An antibody against an acidic patch of a SiaC family protein

How can a binder grip a surface where negative charges crowd around nonpolar side chains? Carboxylates are costly to pull out of water unless they find polar partners, while nonpolar groups gain from being covered. This site, formed by helices and neighboring loops of a SiaC family regulatory phosphoprotein domain-containing protein from Magnetospira sp., presents both.

Target sequence: MDHRSGEQDAMDPLRIAATKNTPEVTFDFAANRFALCGKSYPEDARSFYDPLLEKLHRHFEPSNSGDVVFDIDLTVFDSSTTRVLADLFEVLDVAGARGMTVALHWACGKGDEDLKEKGVTLAEEMTFANFTLRRKEDSAPQDGA

Starting antibody Fv: VH: QVQLQESGPGLVAPSQSLSITCTVSGFSLSSNIVNWVRQPPGKGLEWLGMILHDGSTSYNSALKSRLSISKDNSKSQVFLKMNSLHTDDTARYYCARLGFIGMGYWGQGTTVTVSS VL: DIVLTQSPASLSASVGETVTITCRASGNIRRVLAWYQQKQGKSPQLLVYYASFLADGVPSRFSGSGSGTQYSLKINSLQPDDFGSYYCQHFRKNTVTFGGGTKLEIK

All structures and binding outcomes here are computed, not measured. Binder residues are marked HC for heavy chain or LC for light chain and numbered sequentially along each chain, while unmarked residues belong to the target. Each variant is made from, and compared with, the baseline, meaning the best design so far.

Does HC Asn32 to Tyr with HC Ile101 to Tyr help, hurt, or make no difference? It hurts predicted binding badly. In the baseline, HC Asn32 in CDR-H1 hydrogen bonds to Ser63, while HC Ile101 in CDR-H3 rests against His57 and Glu61 and bonds to Glu61 through its backbone. The variant has no reliable modelled position on the target. A bulky ring may not fit at one of these spots, but the pair cannot tell us which.

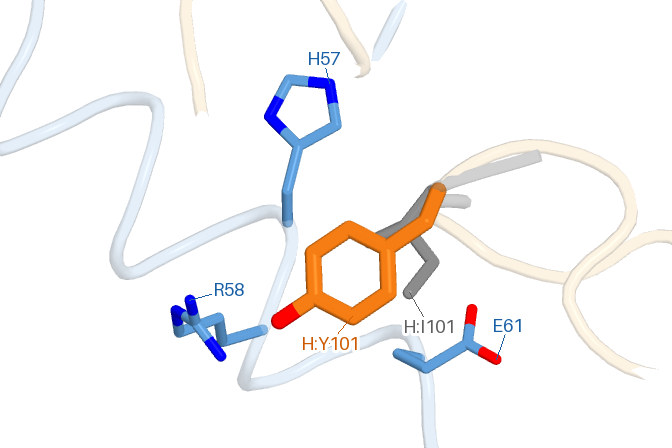
HC Ile101 to Tyr, overlaid on the baseline pose near target His57, Arg58 and Glu61, with the old side chain gray, the new one orange and target residues blue. Here and below, any dashes link polar atoms that lie close in one sampled model; the discussion ignores those that don't recur across predictions.

Would HC Phe27 to His with LC Tyr50 to Ser loosen the binder's grip? Yes, it is predicted to weaken binding. HC position 27 in CDR-H1 makes no lasting target contact with either residue. LC Tyr50 in CDR-L2 covers Leu53 and His57 and hydrogen bonds to Asp87, whereas serine reaches only His57, to which it hydrogen bonds. The salt bridge from LC Arg31 to Asp50 also disappears. Losing the ring's coverage is a plausible cause, though the HC edit could contribute.

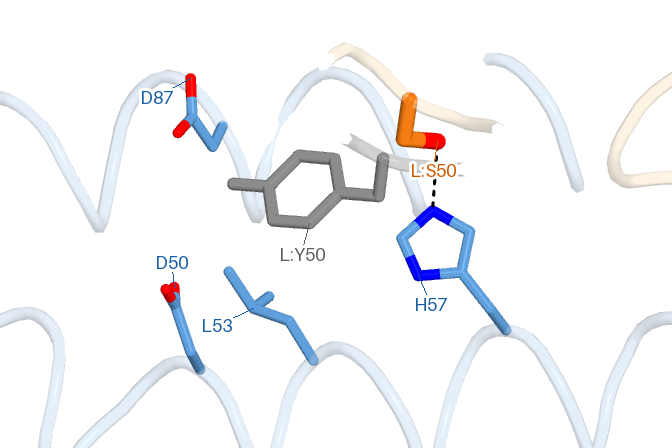
LC Tyr50 to Ser, with target Asp50, Leu53, His57 and Asp87.

Is LC Arg31 to Tyr with LC Phe53 to Lys an improvement on the baseline? No, it is a large step backward in predicted binding. LC Arg31 in CDR-L1 pairs with Asp50, despite lying near the like-charged Arg46, and LC Phe53 in CDR-L2 lies against Asp50 and Glu54. Lysine might seem a natural partner for those acids, yet the variant finds no dependable pose. Giving up a salt bridge and a flat packing surface together may be too costly.

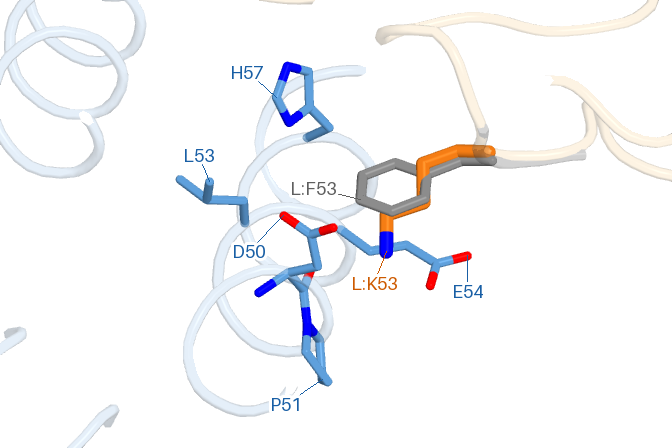
LC Phe53 to Lys, overlaid on the baseline pose near target Asp50, Pro51, Leu53, Glu54 and His57.

How would you rate HC Ser31 to Gly with HC Phe100 to Leu: helpful, harmful or neutral? Harmful, by prediction. HC position 31 in CDR-H1 only grazes the target before and after. HC Phe100 in CDR-H3 sits in a pocket lined by His57, Phe60, Glu61, Val91, Val94, Ala95 and Arg98. Leucine keeps the backbone bond to Glu61 but packs only against His57, Phe60 and Val94. A branched side chain probably fills this space less well than a ring, although the glycine's effect is not separated out.

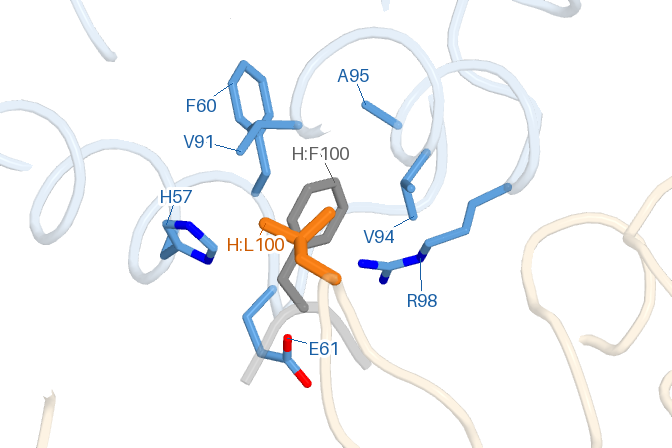
HC Phe100 to Leu, with target His57, Phe60, Glu61, Val91, Val94, Ala95 and Arg98.

Would LC Phe53 to Leu cost the binder some of its hold? Yes, binding is expected to weaken. Where phenylalanine lies on Asp50 and Glu54, leucine meets Glu54 and Arg58, and the whole binder shifts. LC Arg31 gains a salt bridge to Glu54, but HC Arg97 and HC Ile101 lose their links to Glu61. This edit stands alone, so it suggests that the ring helps seat the antibody in a way that nonpolar character alone does not.

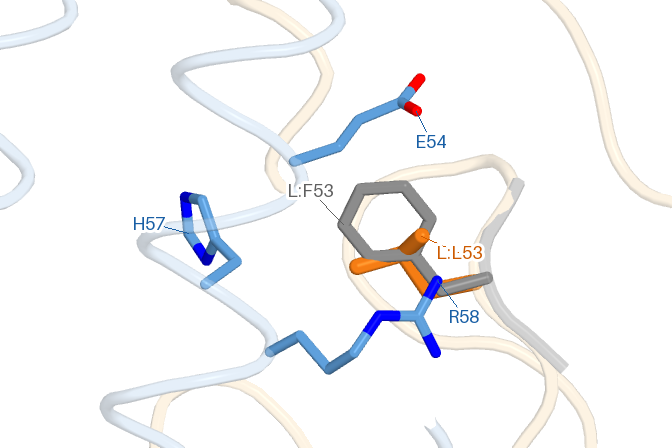
LC Phe53 to Leu, with the baseline binder overlaid on the variant's pose near target Glu54, His57 and Arg58.

Does HC His53 to Asn with LC Arg31 to Thr improve on the baseline? No, the prediction is far poorer. HC His53 in CDR-H2 hydrogen bonds to the backbone of Ala97 and leans on Ala97, Arg98 and Gly99. Asparagine offers less surface there, and threonine cannot replace the salt bridge from LC Arg31 to Asp50. No trustworthy pose emerges. Another uncharged residue at LC position 31 accompanying a steep drop hints that the arginine matters, without isolating it.

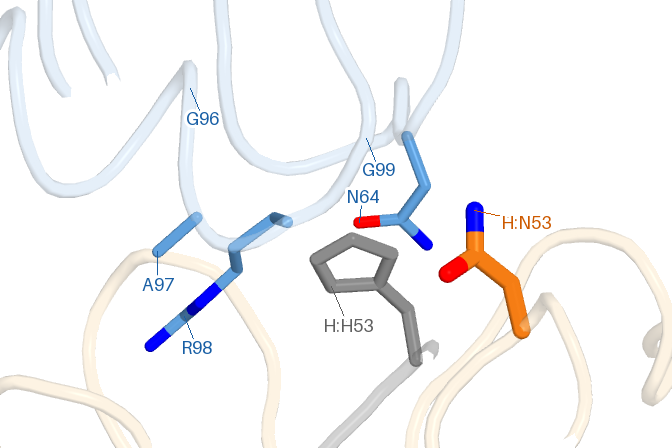
HC His53 to Asn, with target Asn64, Gly96, Ala97, Arg98 and Gly99.

Is LC Leu54 to Met helpful, harmful or neutral? It helps predicted binding and becomes the baseline. Both residues at this CDR-L2 position hydrogen bond to Arg58 through the backbone, so the new side chain adds no direct contact. Elsewhere, HC His53 gains a bond to the Arg98 backbone, while HC Phe100 and HC Ile101 lose backbone bonds to Glu61. These contacts do not explain the gain.

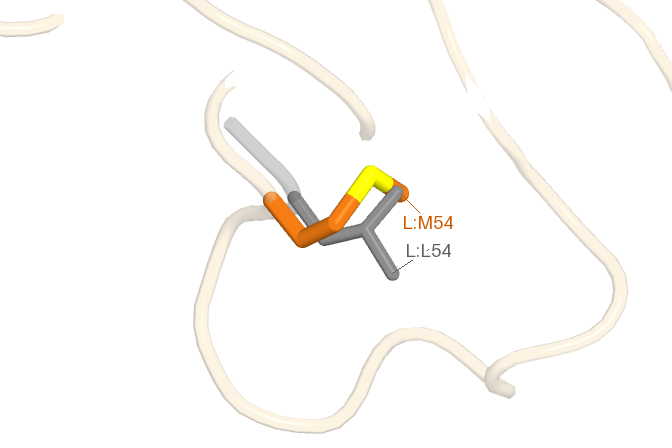
LC Leu54 to Met, with no target residue close enough to draw.

Would HC Asn32 to Tyr with HC Ile33 to Gly weaken the grip? No, it is predicted to strengthen it, and both CDR-H1 edits are carried forward. HC Asn32 by now only brushes Asn64, whereas tyrosine packs against Glu61 and Pro62. Glycine gives up the isoleucine's contact with Arg98, which HC Leu52 now touches. HC Ser31 also gains a hydrogen bond to Ser63, backbone to backbone.

Removing a side chain may let the loop settle with its new ring against the target, but neither edit can claim the credit alone. The same tyrosine appeared in the first variant, so that drop may reflect HC Tyr101, or the isoleucine still present at HC position 33.

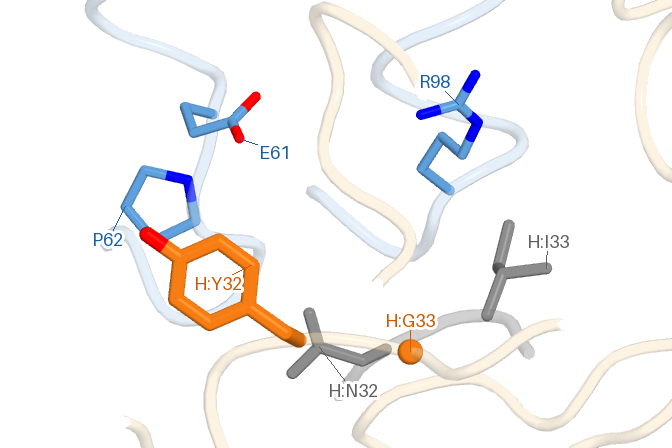
HC Asn32 to Tyr and HC Ile33 to Gly, with target Glu61, Pro62 and Arg98.

Is HC Phe100 to His a step up from the baseline? No, it is predicted to be on par, and the baseline stays. Histidine keeps the pocket contacts apart from Arg98, and adds hydrogen bonds to His57 and the Val91 backbone. Meanwhile LC Arg31 loses its bridge to Asp50 and LC Tyr50 leaves Leu53. The pocket appears to accept a polar ring, with gains and losses perhaps cancelling.

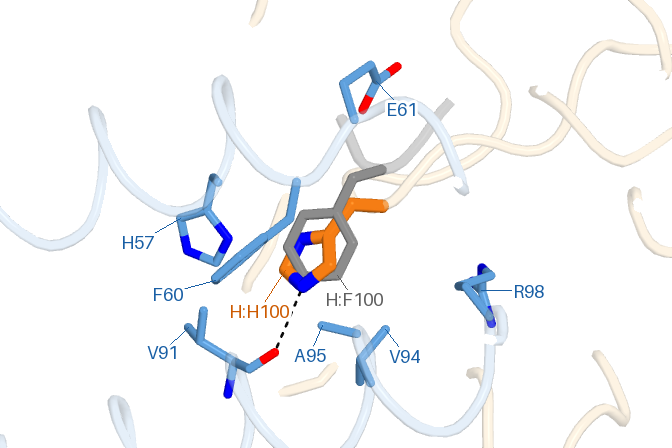
HC Phe100 to His, with target His57, Phe60, Glu61, Val91, Val94, Ala95 and Arg98.

Does HC Met103 to Phe help, hurt, or leave things as they are? It is neutral in the prediction and is not kept. Neither side chain at this CDR-H3 position makes sustained contact with the target, although HC Gly99 loses a backbone bond to Arg98. Extra bulk away from the target seems to be tolerated without reward.

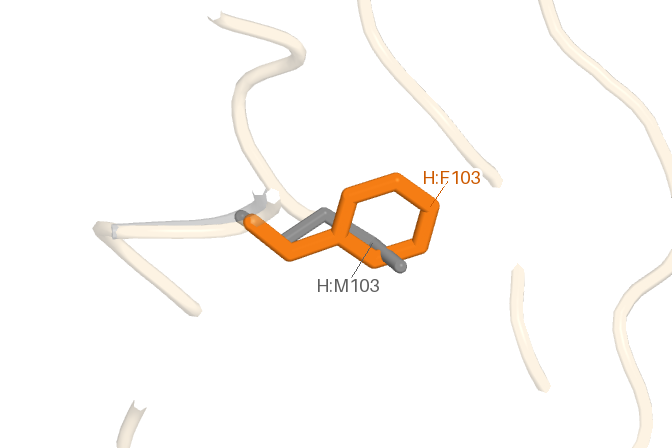
HC Met103 to Phe, with no target residue close enough to draw.

Would HC Phe100 to His with LC Val96 to Ile hurt the binder's hold? No, it is expected to improve it, and the pair enters the baseline. Histidine again fills the pocket without reaching Arg98, and keeps a backbone bond to Glu61. LC position 96 in CDR-L3 has no steady contact with the target either way. LC Val32 now touches Glu90 and LC Phe53 reaches His57, while the salt bridges from HC Arg97 to Glu61 and LC Arg31 to Asp50 are lost.

Since histidine alone was neutral, the gain seems to need the isoleucine, by itself or in combination. It may adjust packing between the antibody chains, though the target contacts leave that open.

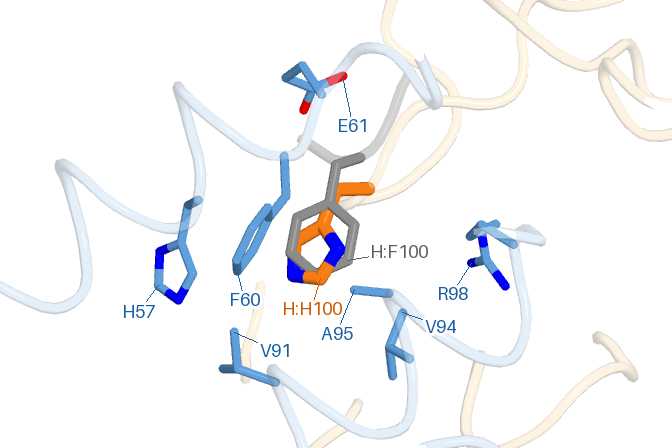
HC Phe100 to His, shown among target His57, Phe60, Glu61, Val91, Val94, Ala95 and Arg98.

Is LC Tyr49 to Arg with LC Phe53 to Leu better than the baseline? No, it is a major predicted setback. The framework residue LC Tyr49 packs against His57. Arginine keeps that contact, hydrogen bonds to His57 and forms a salt bridge with Glu61. However, LC Phe53 spans Asp50, Leu53, Glu54 and His57, and leucine retains only Glu54. The binder shifts and HC Ile101 loses Glu61, as happened with this leucine alone. The new salt bridge does not rescue the variant, and the arginine may add to the damage.

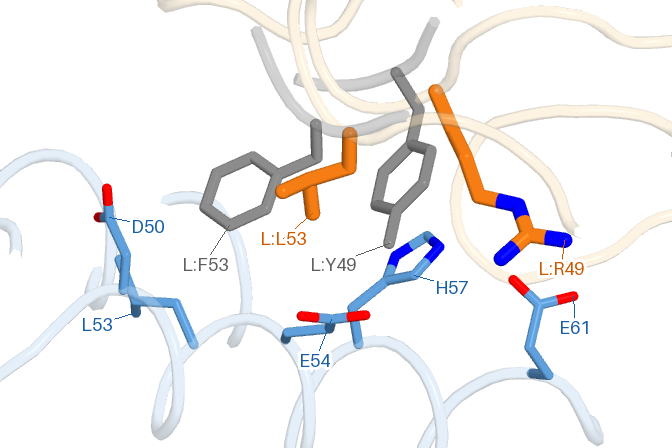
LC Tyr49 to Arg and LC Phe53 to Leu, with target Asp50, Leu53, Glu54, His57 and Glu61.

What is your verdict on LC Arg30 to Phe with LC Tyr50 to Asp: helpful, harmful or neutral? Very harmful to predicted binding. In the baseline, LC Arg30 in CDR-L1 lies against Glu90 and forms a salt bridge with Glu125, while LC Tyr50 covers His57 and Val91. The variant cannot be placed with confidence. Both edits make the binder more negative opposite an acidic surface, so repulsion is a likely contributor, along with lost packing.

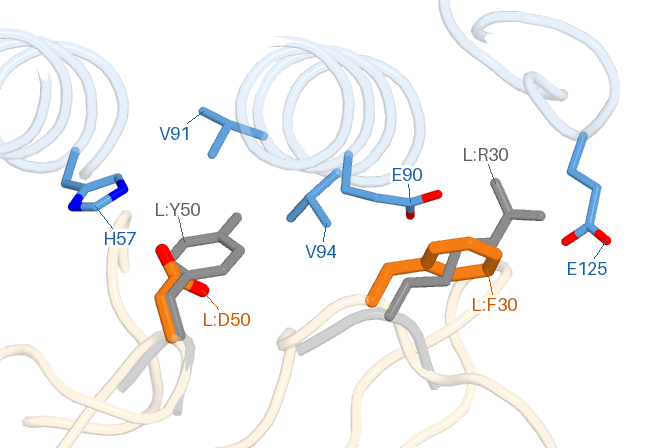
LC Arg30 to Phe and LC Tyr50 to Asp, overlaid on the baseline pose near target His57, Glu90, Val91, Val94 and Glu125.

Would HC Ile101 to Leu with LC Tyr50 to Phe weaken binding? No, predicted binding holds steady, and the baseline is unchanged. Leucine stays on His57 but trades the Glu61 contacts for Val94. Phenylalanine keeps Val91 and exchanges His57 for Asp87 and Glu90. Both edits roughly preserve size and shape. Set beside the serine and aspartate variants, this suggests that the ring at LC position 50 matters more than its hydroxyl.

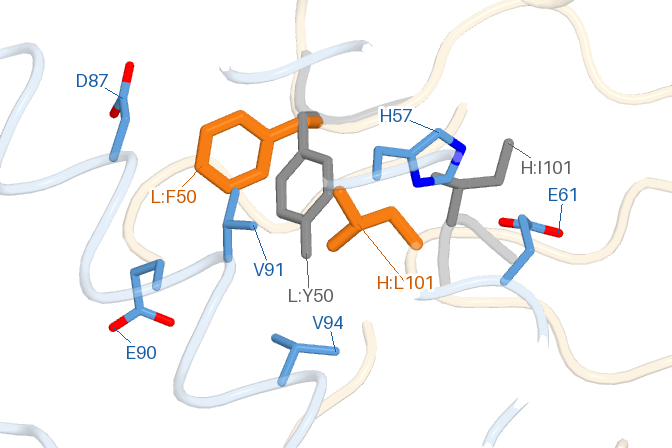
HC Ile101 to Leu and LC Tyr50 to Phe, with target His57, Glu61, Asp87, Glu90, Val91 and Val94.

Does HC Tyr32 to Met with LC Tyr49 to Phe beat the baseline? No, it falls far behind in the prediction. Methionine touches Pro62 and Ser63 where tyrosine covers Glu61 and Pro62. LC Phe49 keeps the His57 contact and adds Arg58. Nearby, HC Ser31 switches its backbone bond from Ser63 to Asn64, and HC His53 leaves Ser63 and Arg98 for Asn64. The ring at HC position 32 may keep these loops aligned, but the missing LC hydroxyl could also matter.

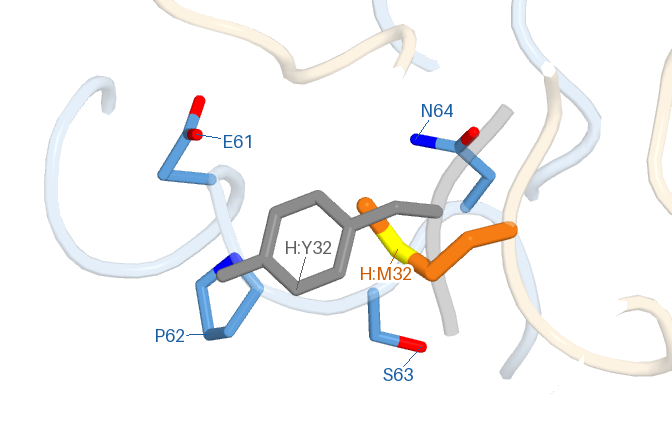
HC Tyr32 to Met, with target Glu61, Pro62, Ser63 and Asn64.

The best design overall carries HC Asn32 to Tyr, HC Ile33 to Gly, HC Phe100 to His, LC Leu54 to Met and LC Val96 to Ile. It is predicted to bind far better than the starting antibody, with a confidently modelled interface.

Final sequence: VH: QVQLQESGPGLVAPSQSLSITCTVSGFSLSSYGVNWVRQPPGKGLEWLGMILHDGSTSYNSALKSRLSISKDNSKSQVFLKMNSLHTDDTARYYCARLGHIGMGYWGQGTTVTVSS VL: DIVLTQSPASLSASVGETVTITCRASGNIRRVLAWYQQKQGKSPQLLVYYASFMADGVPSRFSGSGSGTQYSLKINSLQPDDFGSYYCQHFRKNTITFGGGTKLEIK

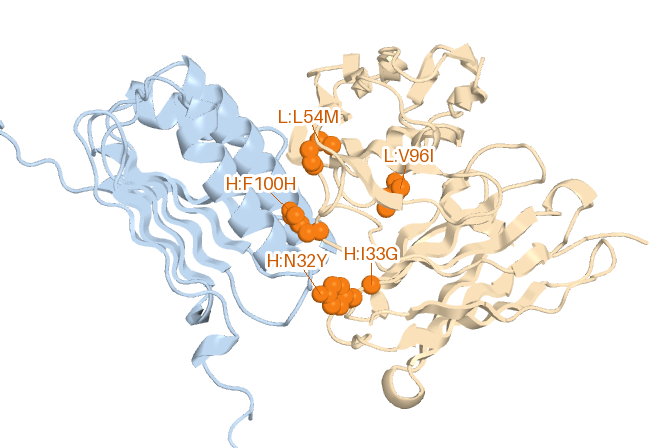
The final complex, with the target pale blue, the binder pale orange and side chains that differ from the start as orange spheres.

For this target, the predictions favor a ring at HC position 100, histidine or phenylalanine, in the pocket formed by His57, Phe60, Glu61, Val91, Val94 and Ala95, with isoleucine or leucine beside it at HC position 101. They favor aromatic cover over the helix bearing His57, from LC Tyr49, LC Phe53 and tyrosine or phenylalanine at LC position 50. At Glu61 and the following loop, they favor HC Tyr32 paired with HC Gly33, with HC His53 bonding to the backbones of Ser63 and Arg98.

Around the acidic rim, the predictions favor positive side chains: LC Arg30 at Glu125, LC Arg31 at Asp87, LC Arg92 at Glu90 and Glu125, and LC Lys93 at Asp93, although the last two are never varied. They argue against removing the CDR-L1 arginines, adding an acid at LC position 50, or trading the interface rings for small, aliphatic or charged side chains. Most of those warnings rest on paired edits, and the most direct is against leucine at LC position 53.